The target was the acyl-coenzyme A thioesterase THEM4 from Rhodothermales.

Target sequence: MAAPTDPEFLNALGRMADMGAKGLKLPPPVFHEMKAEPLDFQRGDANGLGASMKVRFPVLEQWQNPMGHMQGGAIAMAMDNVIGPLSYLAAPPSATTQMNLTYLAPITPEAEHIEIEARVTMLAGRSVVIDAELTLPDGTIAALARATSVIVRPKK

Starting minibinder: SEREQYQYVMLMLVAHSKARREARERGLTPEEERRAMRRFAARSFIKNMGAGQLGEFLALLDEVLEEAQ

In silico complex, binder last:
């Protein structure tokens, strides 16, 4: 029996999710577009505090600025690919209201990949706070992010 | 629940990624890769969700793999 290709697996997974989970658009289209490679996931406690996800992304040419550095907007999109799932896991539907990024070092093709690890660091009322760290293979921290998501109030 | 279903999806995504990496690194056959994926998924599921619904989770994974053919 042949192993499925990534698009075939992601499509089948999306169909399975539609059978069991209302309103989720799975697989996330961004995973395919950025060639995301999920490396680890931890659920955290019963409320989702301490939940974490680690994802590797290749450094792709189409995301470079003219100087050959990964564009800040692409870095932000990669961060959100990891942060978004965690906000949902920590709270039923939530919307990200703020993401603060600090760019600390350039990301060039010589790095070959980046790894982003995000963690739910605080649950406060309707707010979910997620911190993320982007590292290069040599251990350099090239970017940091903090996002705040708010639990979306259901309509009556 | 929707949260629980999303957790299942995330565990399957990680297991698939780990199996594809192992297959590339060790030259696994397609059948060996599928077995590795199932192994990674089972370990991750027990770690995160406990063993009570493992059978249901693996049946869903098998369904996803069959559909992906």
């Amino acid at each position: 029996m042949a192993a499925p290709t990534d698009p075939e697996f992601l499509n089948a997974l999306g169909r399975m999710a539609d059978m069991g989970a209302k309103g989720l658009k799975l697989p996330p289209p961004v995973f395919h577009e950025m060639k995301a490679e999920p490396l680890d996931f931890q659920r955290g406690d019963a409320n989702g505090l301490g939940a974490s996800m680690k994802v590797r992304f290749p450094v792709l040419e189409q995301w470079q600025n003219p100087m050959g550095h990964m564009q800040g907007g692409a870095i932000a999109m990669a961060m959100d690919n990891v942060i978004g799932p965690l906000s949902y896991l920590a709270a039923p539907p939530s919307a990200t209201t703020q993401m603060n990024l600090t760019y600390l070092a350039p990301i060039t093709p010589e790095a070959e990949h980046i790894e982003i690890e995000a963690r739910v660091t605080m649950l406060a009322g309707r707010s979910v706070v997620i911190d993320a760290e982007l590292t290069l293979p040599d251990g350099t921290i090239a970017a940091l992010a903090r996002a705040t998501s708010v639990i979306v109030r259901p309509k009556k | 629940s929707e949260r629980e279903q999303y957790q299942y999806v995330m565990l399957m995504l990680v297991a698939h990624s780990k199996a594809r990496r192992e297959a590339r690194e060790r030259g696994l056959t397609p059948e060996e890769e599928r077995r590795a994926m199932r192994r990674f998924a089972a370990r991750s599921f027990i770690k995160n969700m406990g063993a009570g619904q493992l059978g249901e989770f693996l049946a869903l994974l098998d369904e996803v793999l069959e559909e992906a053919q």

Every structure and effect on binding described here is a computed prediction, presumably a sensible guess, and none was measured.

The first step, H16V+A68L in the binder, was strongly disfavored by the calculation. H16 had rested against target D6 and F9, and A68 against target P4 and E8. The variant could not be placed reliably, so removing the ring and crowding the alanine's site were only possible explanations.

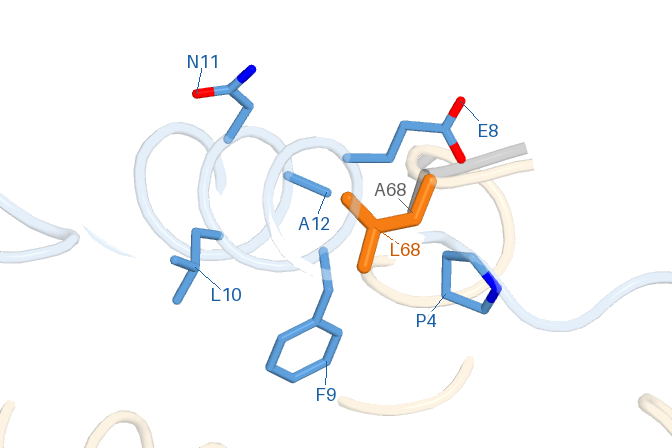
A68L, overlaid on the earlier pose near target P4, E8 and F9, with the old side chain gray, the new one orange and target residues blue. Only one of the repeated predictions is pictured each time, with dashes for its possible hydrogen bonds; some don't hold up in repeat predictions, and the text doesn't count them.

V14K+K18L+K47T was also strongly disfavored. V14 had leaned on target D40, while the two original lysines only grazed the target. A lysine beside an aspartate might look attractive, but no dependable complex emerged to support that pairing.

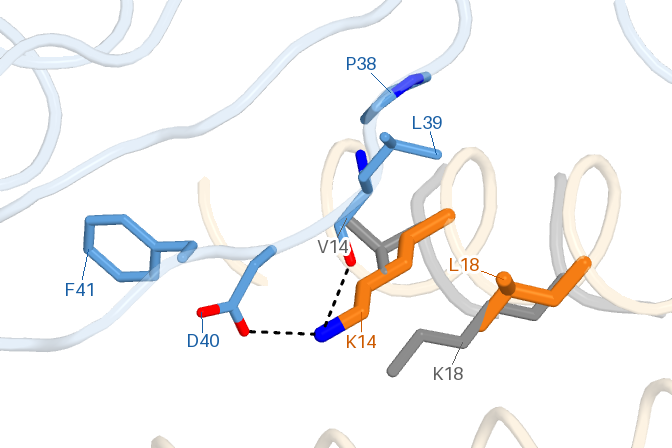
V14K and K18L beside target P38, L39, D40 and F41.

The calculation disfavored R21Y+M49Q. R21 had formed a salt bridge with target E37, despite the nearby positive charge of target R56, and M49 had lain against target R43. Neither replacement held a steady contact, so either loss could have mattered.

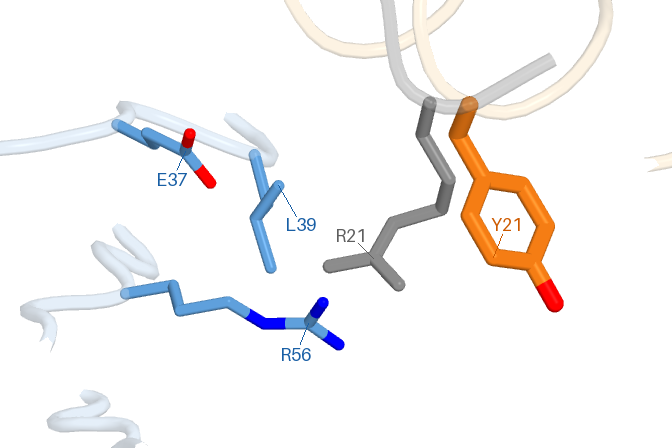
R21Y near target E37, L39 and R56.

Q5L+Y6R was neither favored nor disfavored, and the starting sequence remained the working design. L5 kept the contact with target G20 and added A17. Y6 had touched target L24, L26, P85, Y88 and L89, of which arginine retained only Y88. Either that broad hydrophobic contact was dispensable or the leucine compensated.

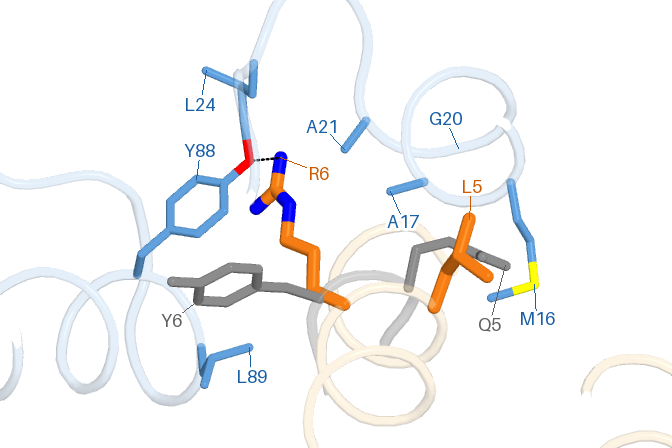
Q5L and Y6R among target A17, G20, L24, Y88 and L89.

H16Y+R24E was favored, and both substitutions entered the working design. Like histidine, Y16 lay against target D6 and F9, but it also reached target T5 and hydrogen-bonded to the D6 backbone. Binder position 24 only brushed the target before and after. The contacts pointed toward the tyrosine, although this step did not separate the two effects.

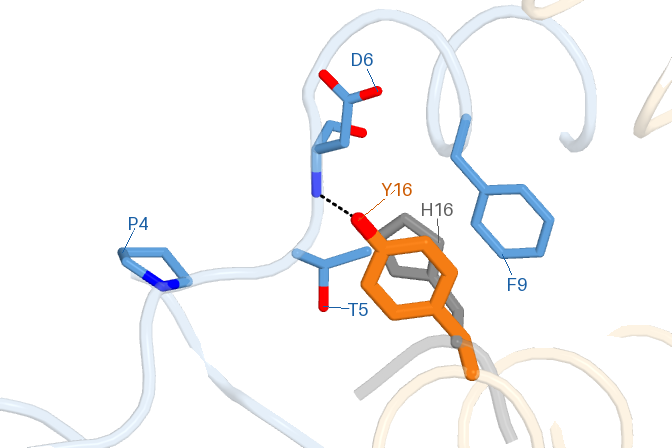
H16Y alongside target P4, T5, D6 and F9.

Y6R+V9Y+E33F came out heavily disfavored. Y6 and V9 had covered a hydrophobic stretch including target L24, L26 and P27, whereas E33 had no stable partner. With no trustworthy placement of the variant, the cause stayed unresolved.

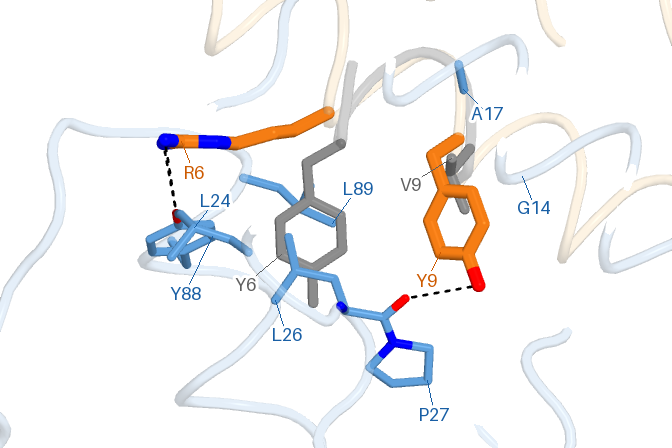
Y6R and V9Y near target L24, L26, P27 and Y88.

The calculation likewise strongly disfavored M12D+Y16D+N48S, which yielded no reliable complex. M12 had touched target L13 and M16, Y16 had sat against target D6 and F9, and N48 had hydrogen-bonded with target R43. Aspartates plausibly suited neither the hydrophobic surfaces nor the neighborhood of acidic D6, and serine may have been too short to replace asparagine.

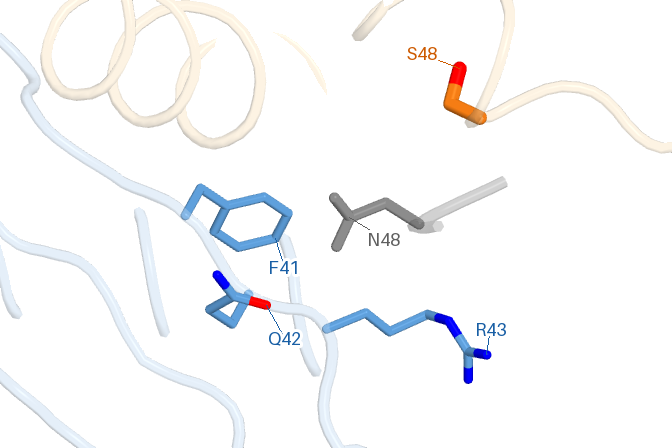
N48S, overlaid on the earlier pose beside target F41, Q42 and R43.

V9Y+L13Y+M49F was favored and became the working design. V9 had contacted target L26 and P27; Y9 instead lay along target L13, M16 and A17, with a hydrogen bond to the M16 backbone. Binder Y13 kept the leucine's contacts with target L13 and P38, gave up F9, and reached L10, P27 and F31. F49 settled against target R43, where methionine had no longer made steady contact. The larger rings probably covered these surfaces more fully, though none could be credited alone. V9Y had also appeared in a strongly disfavored combination, a reminder that a group's outcome need not apply to each member.

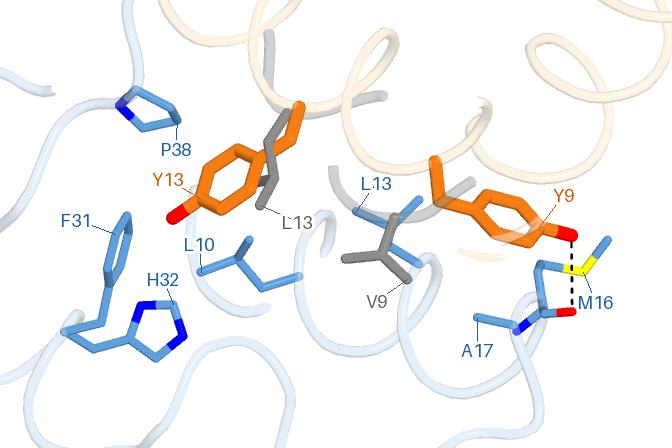
V9Y and L13Y among target L10, L13, M16, A17, F31 and P38.

S17V+E24R made little difference to the calculation and was not kept. Valine gave up serine's hydrogen bond to the target P38 backbone but touched both E37 and P38, while binder R21 lost its salt bridge. Position 24 had no lasting contact with either charge, consistent with a minor role.

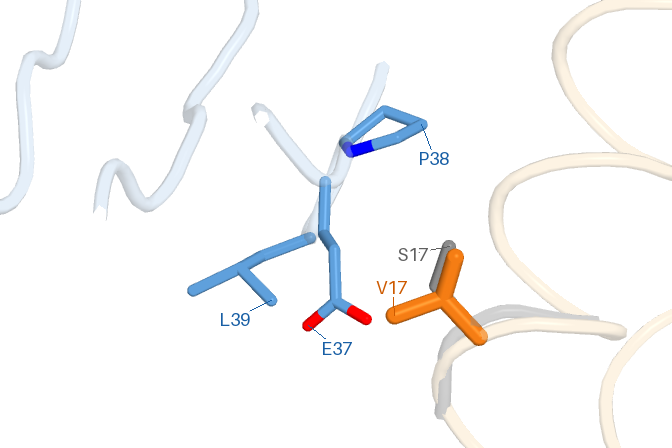
S17V beside target E37, P38 and L39.

Q5L+S17V was similarly neutral and was set aside. Q5 had lacked a steady partner, whereas L5 reached target M16, A17 and M19, and V17 behaved as before. Binder E2 and E4 lost salt bridges with target K22 and R43, respectively, so the added hydrophobic contact may simply have offset polar losses.

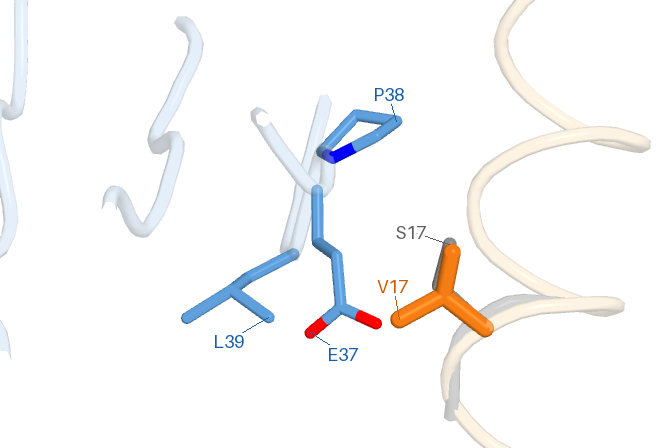
S17V with target residues E37 through L39.

Y6E+M10R+Y13F was strongly disfavored. Y6 had touched target M19, L24 and Y88, and M10 had nestled among target P38, F41, M53 and L89. No credible complex was obtained. Putting charges on such hydrophobic surfaces, at the cost of stripping away their water, seemed a likelier problem than removing the Y13 hydroxyl.

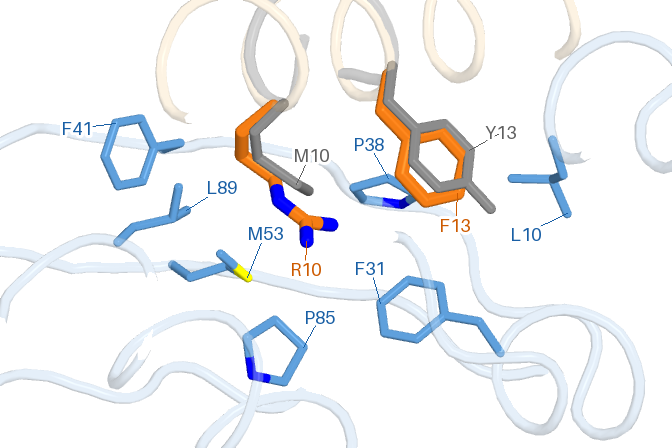
M10R and Y13F among target F31, P38, F41, M53 and L89.

E63R+L65D+A68K, in the binder's third helix, was disfavored. Position 63 stayed against target M16. L65 had covered target P4, but aspartate merely grazed F9, and K68 touched target E8 and F9 where alanine had touched P4 and E8. Losing nonpolar cover on that proline was a plausible cause.

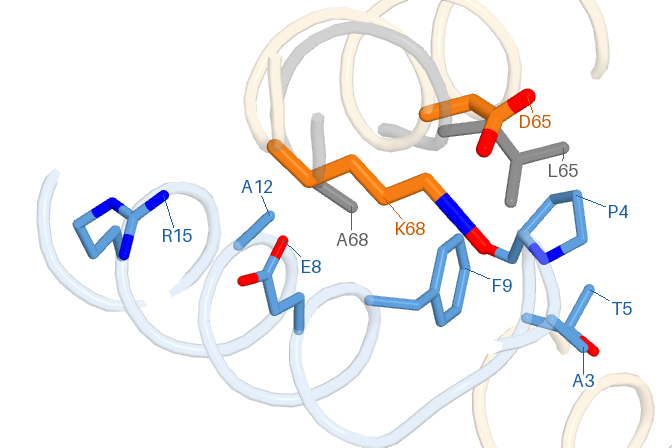
L65D and A68K near target P4, E8 and F9.

Q5L+Y6R, tried again on the newer working design, once more left the calculation indifferent and was not adopted. L5 met target G20 and A21. R6 lost tyrosine's contact with target M19 but kept L24 and Y88 and hydrogen-bonded to the Y88 backbone. Arginine's long aliphatic stem may have partly stood in for the ring.

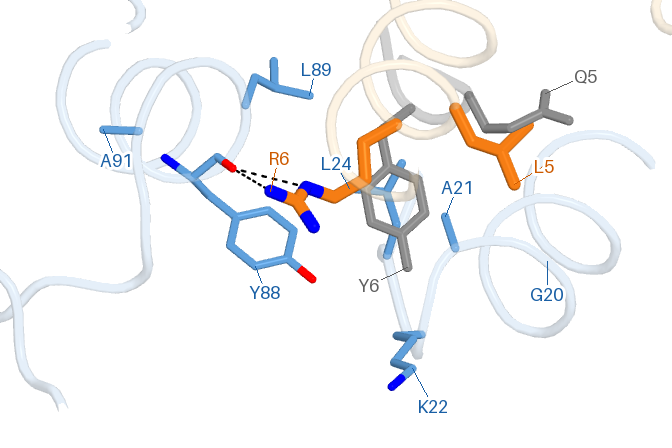
Q5L and Y6R near target G20, A21, L24 and Y88.

E2G+Y16H+S17T came out about even, leaving the working design unchanged. Glycine lost the salt bridge to target K22. H16 still touched target D6 and F9 and hydrogen-bonded to D6, though no longer to its backbone, and T17 preserved serine's bond to target P38. This argued against treating Y16 as essential, despite its part in an earlier gain.

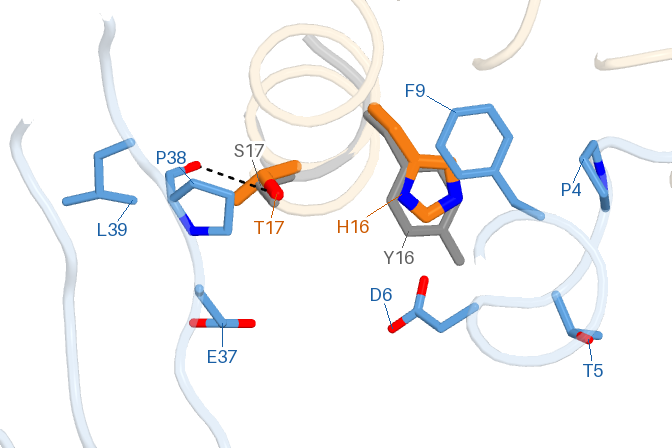
Y16H and S17T beside target D6, F9 and P38.

The calculation strongly disfavored L11F+M12Y+R20F. L11 had rested on target F41, M12 had only skimmed the surface, and R20 had made a salt bridge with target D6 and a hydrogen bond to the P4 backbone. Phenylalanine could supply neither polar interaction, but without a reliable structure, crowding by the new rings was also possible.

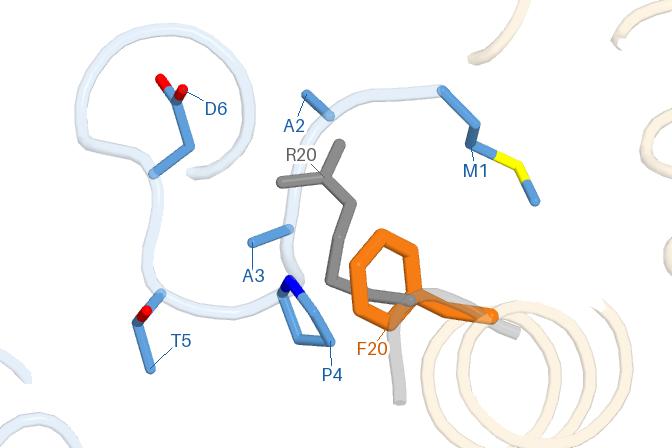
R20F near target residues M1 through D6.

R3Q+V14P+E33A was disfavored by a wide margin. The contacts explained little: Q3 stayed against target L89 and A90 and gained backbone hydrogen bonds, P14 retained target P38, L39 and D40, and A33 lost target A3. Proline lacks the amide hydrogen that a helix needs, so strain in the binder's first helix was a reasonable suspicion.

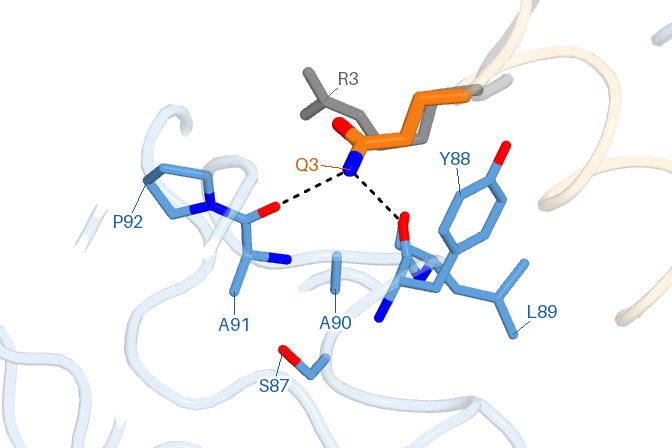
R3Q beside target Y88, L89, A90 and A91.

M10L+N48E was strongly disfavored as well. Leucine kept target F41 and M53 but no longer reached P38 or L89, while E48 gained a salt bridge with target R43. Binder E2 and R3 also lost contacts. Methionine's longer, flexible chain may have fitted its site better, although the glutamate could not be cleared of blame simply because it added contacts.

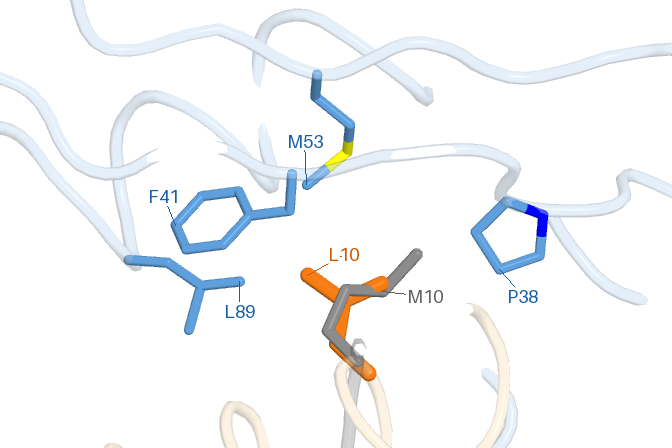
M10L among target P38, F41, M53 and L89.

The best design overall carried H16Y+R24E and V9Y+L13Y+M49F. The calculation strongly favored it over the start and predicted its interface with confidence.

Final minibinder: SEREQYQYYMLMYVAYSKARREAEERGLTPEEERRAMRRFAARSFIKNFGAGQLGEFLALLDEVLEEAQ

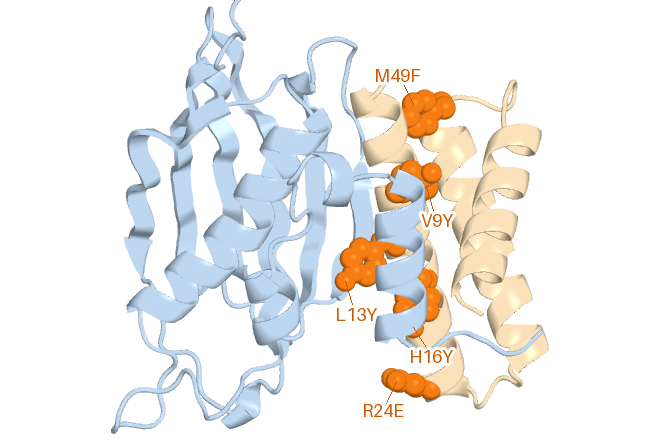
The whole final complex, with the target pale blue, the binder pale orange and side chains that differ from the start as orange spheres.

Taken together, the predictions favored a binder whose first helix presented a hydrophobic center: tyrosine at 9 against target L13, M16 and A17, methionine at 10 among target P38, F41, M53 and L89, and tyrosine at 13 reaching target L10, P27 and F31. Beside these sat valine at 14 and a hydrogen-bonding ring, tyrosine or histidine, at 16. At the edges, binder R20 and R21 paired with target D6 and E37, binder N48 and F49 engaged target R43, and nonpolar L65 and A68 covered target P4. Binder positions 2, 5, 17 and 24 tolerated change, and position 6 accepted arginine alongside Q5L.

The predictions disfavored combinations that put charges at binder positions 10, 12, 14 or 65, shortened M10, enlarged A68, replaced R20 or R21 with aromatics, or placed proline inside the first helix. Because every step changed several residues, each of these preferences remained an inference about an individual position.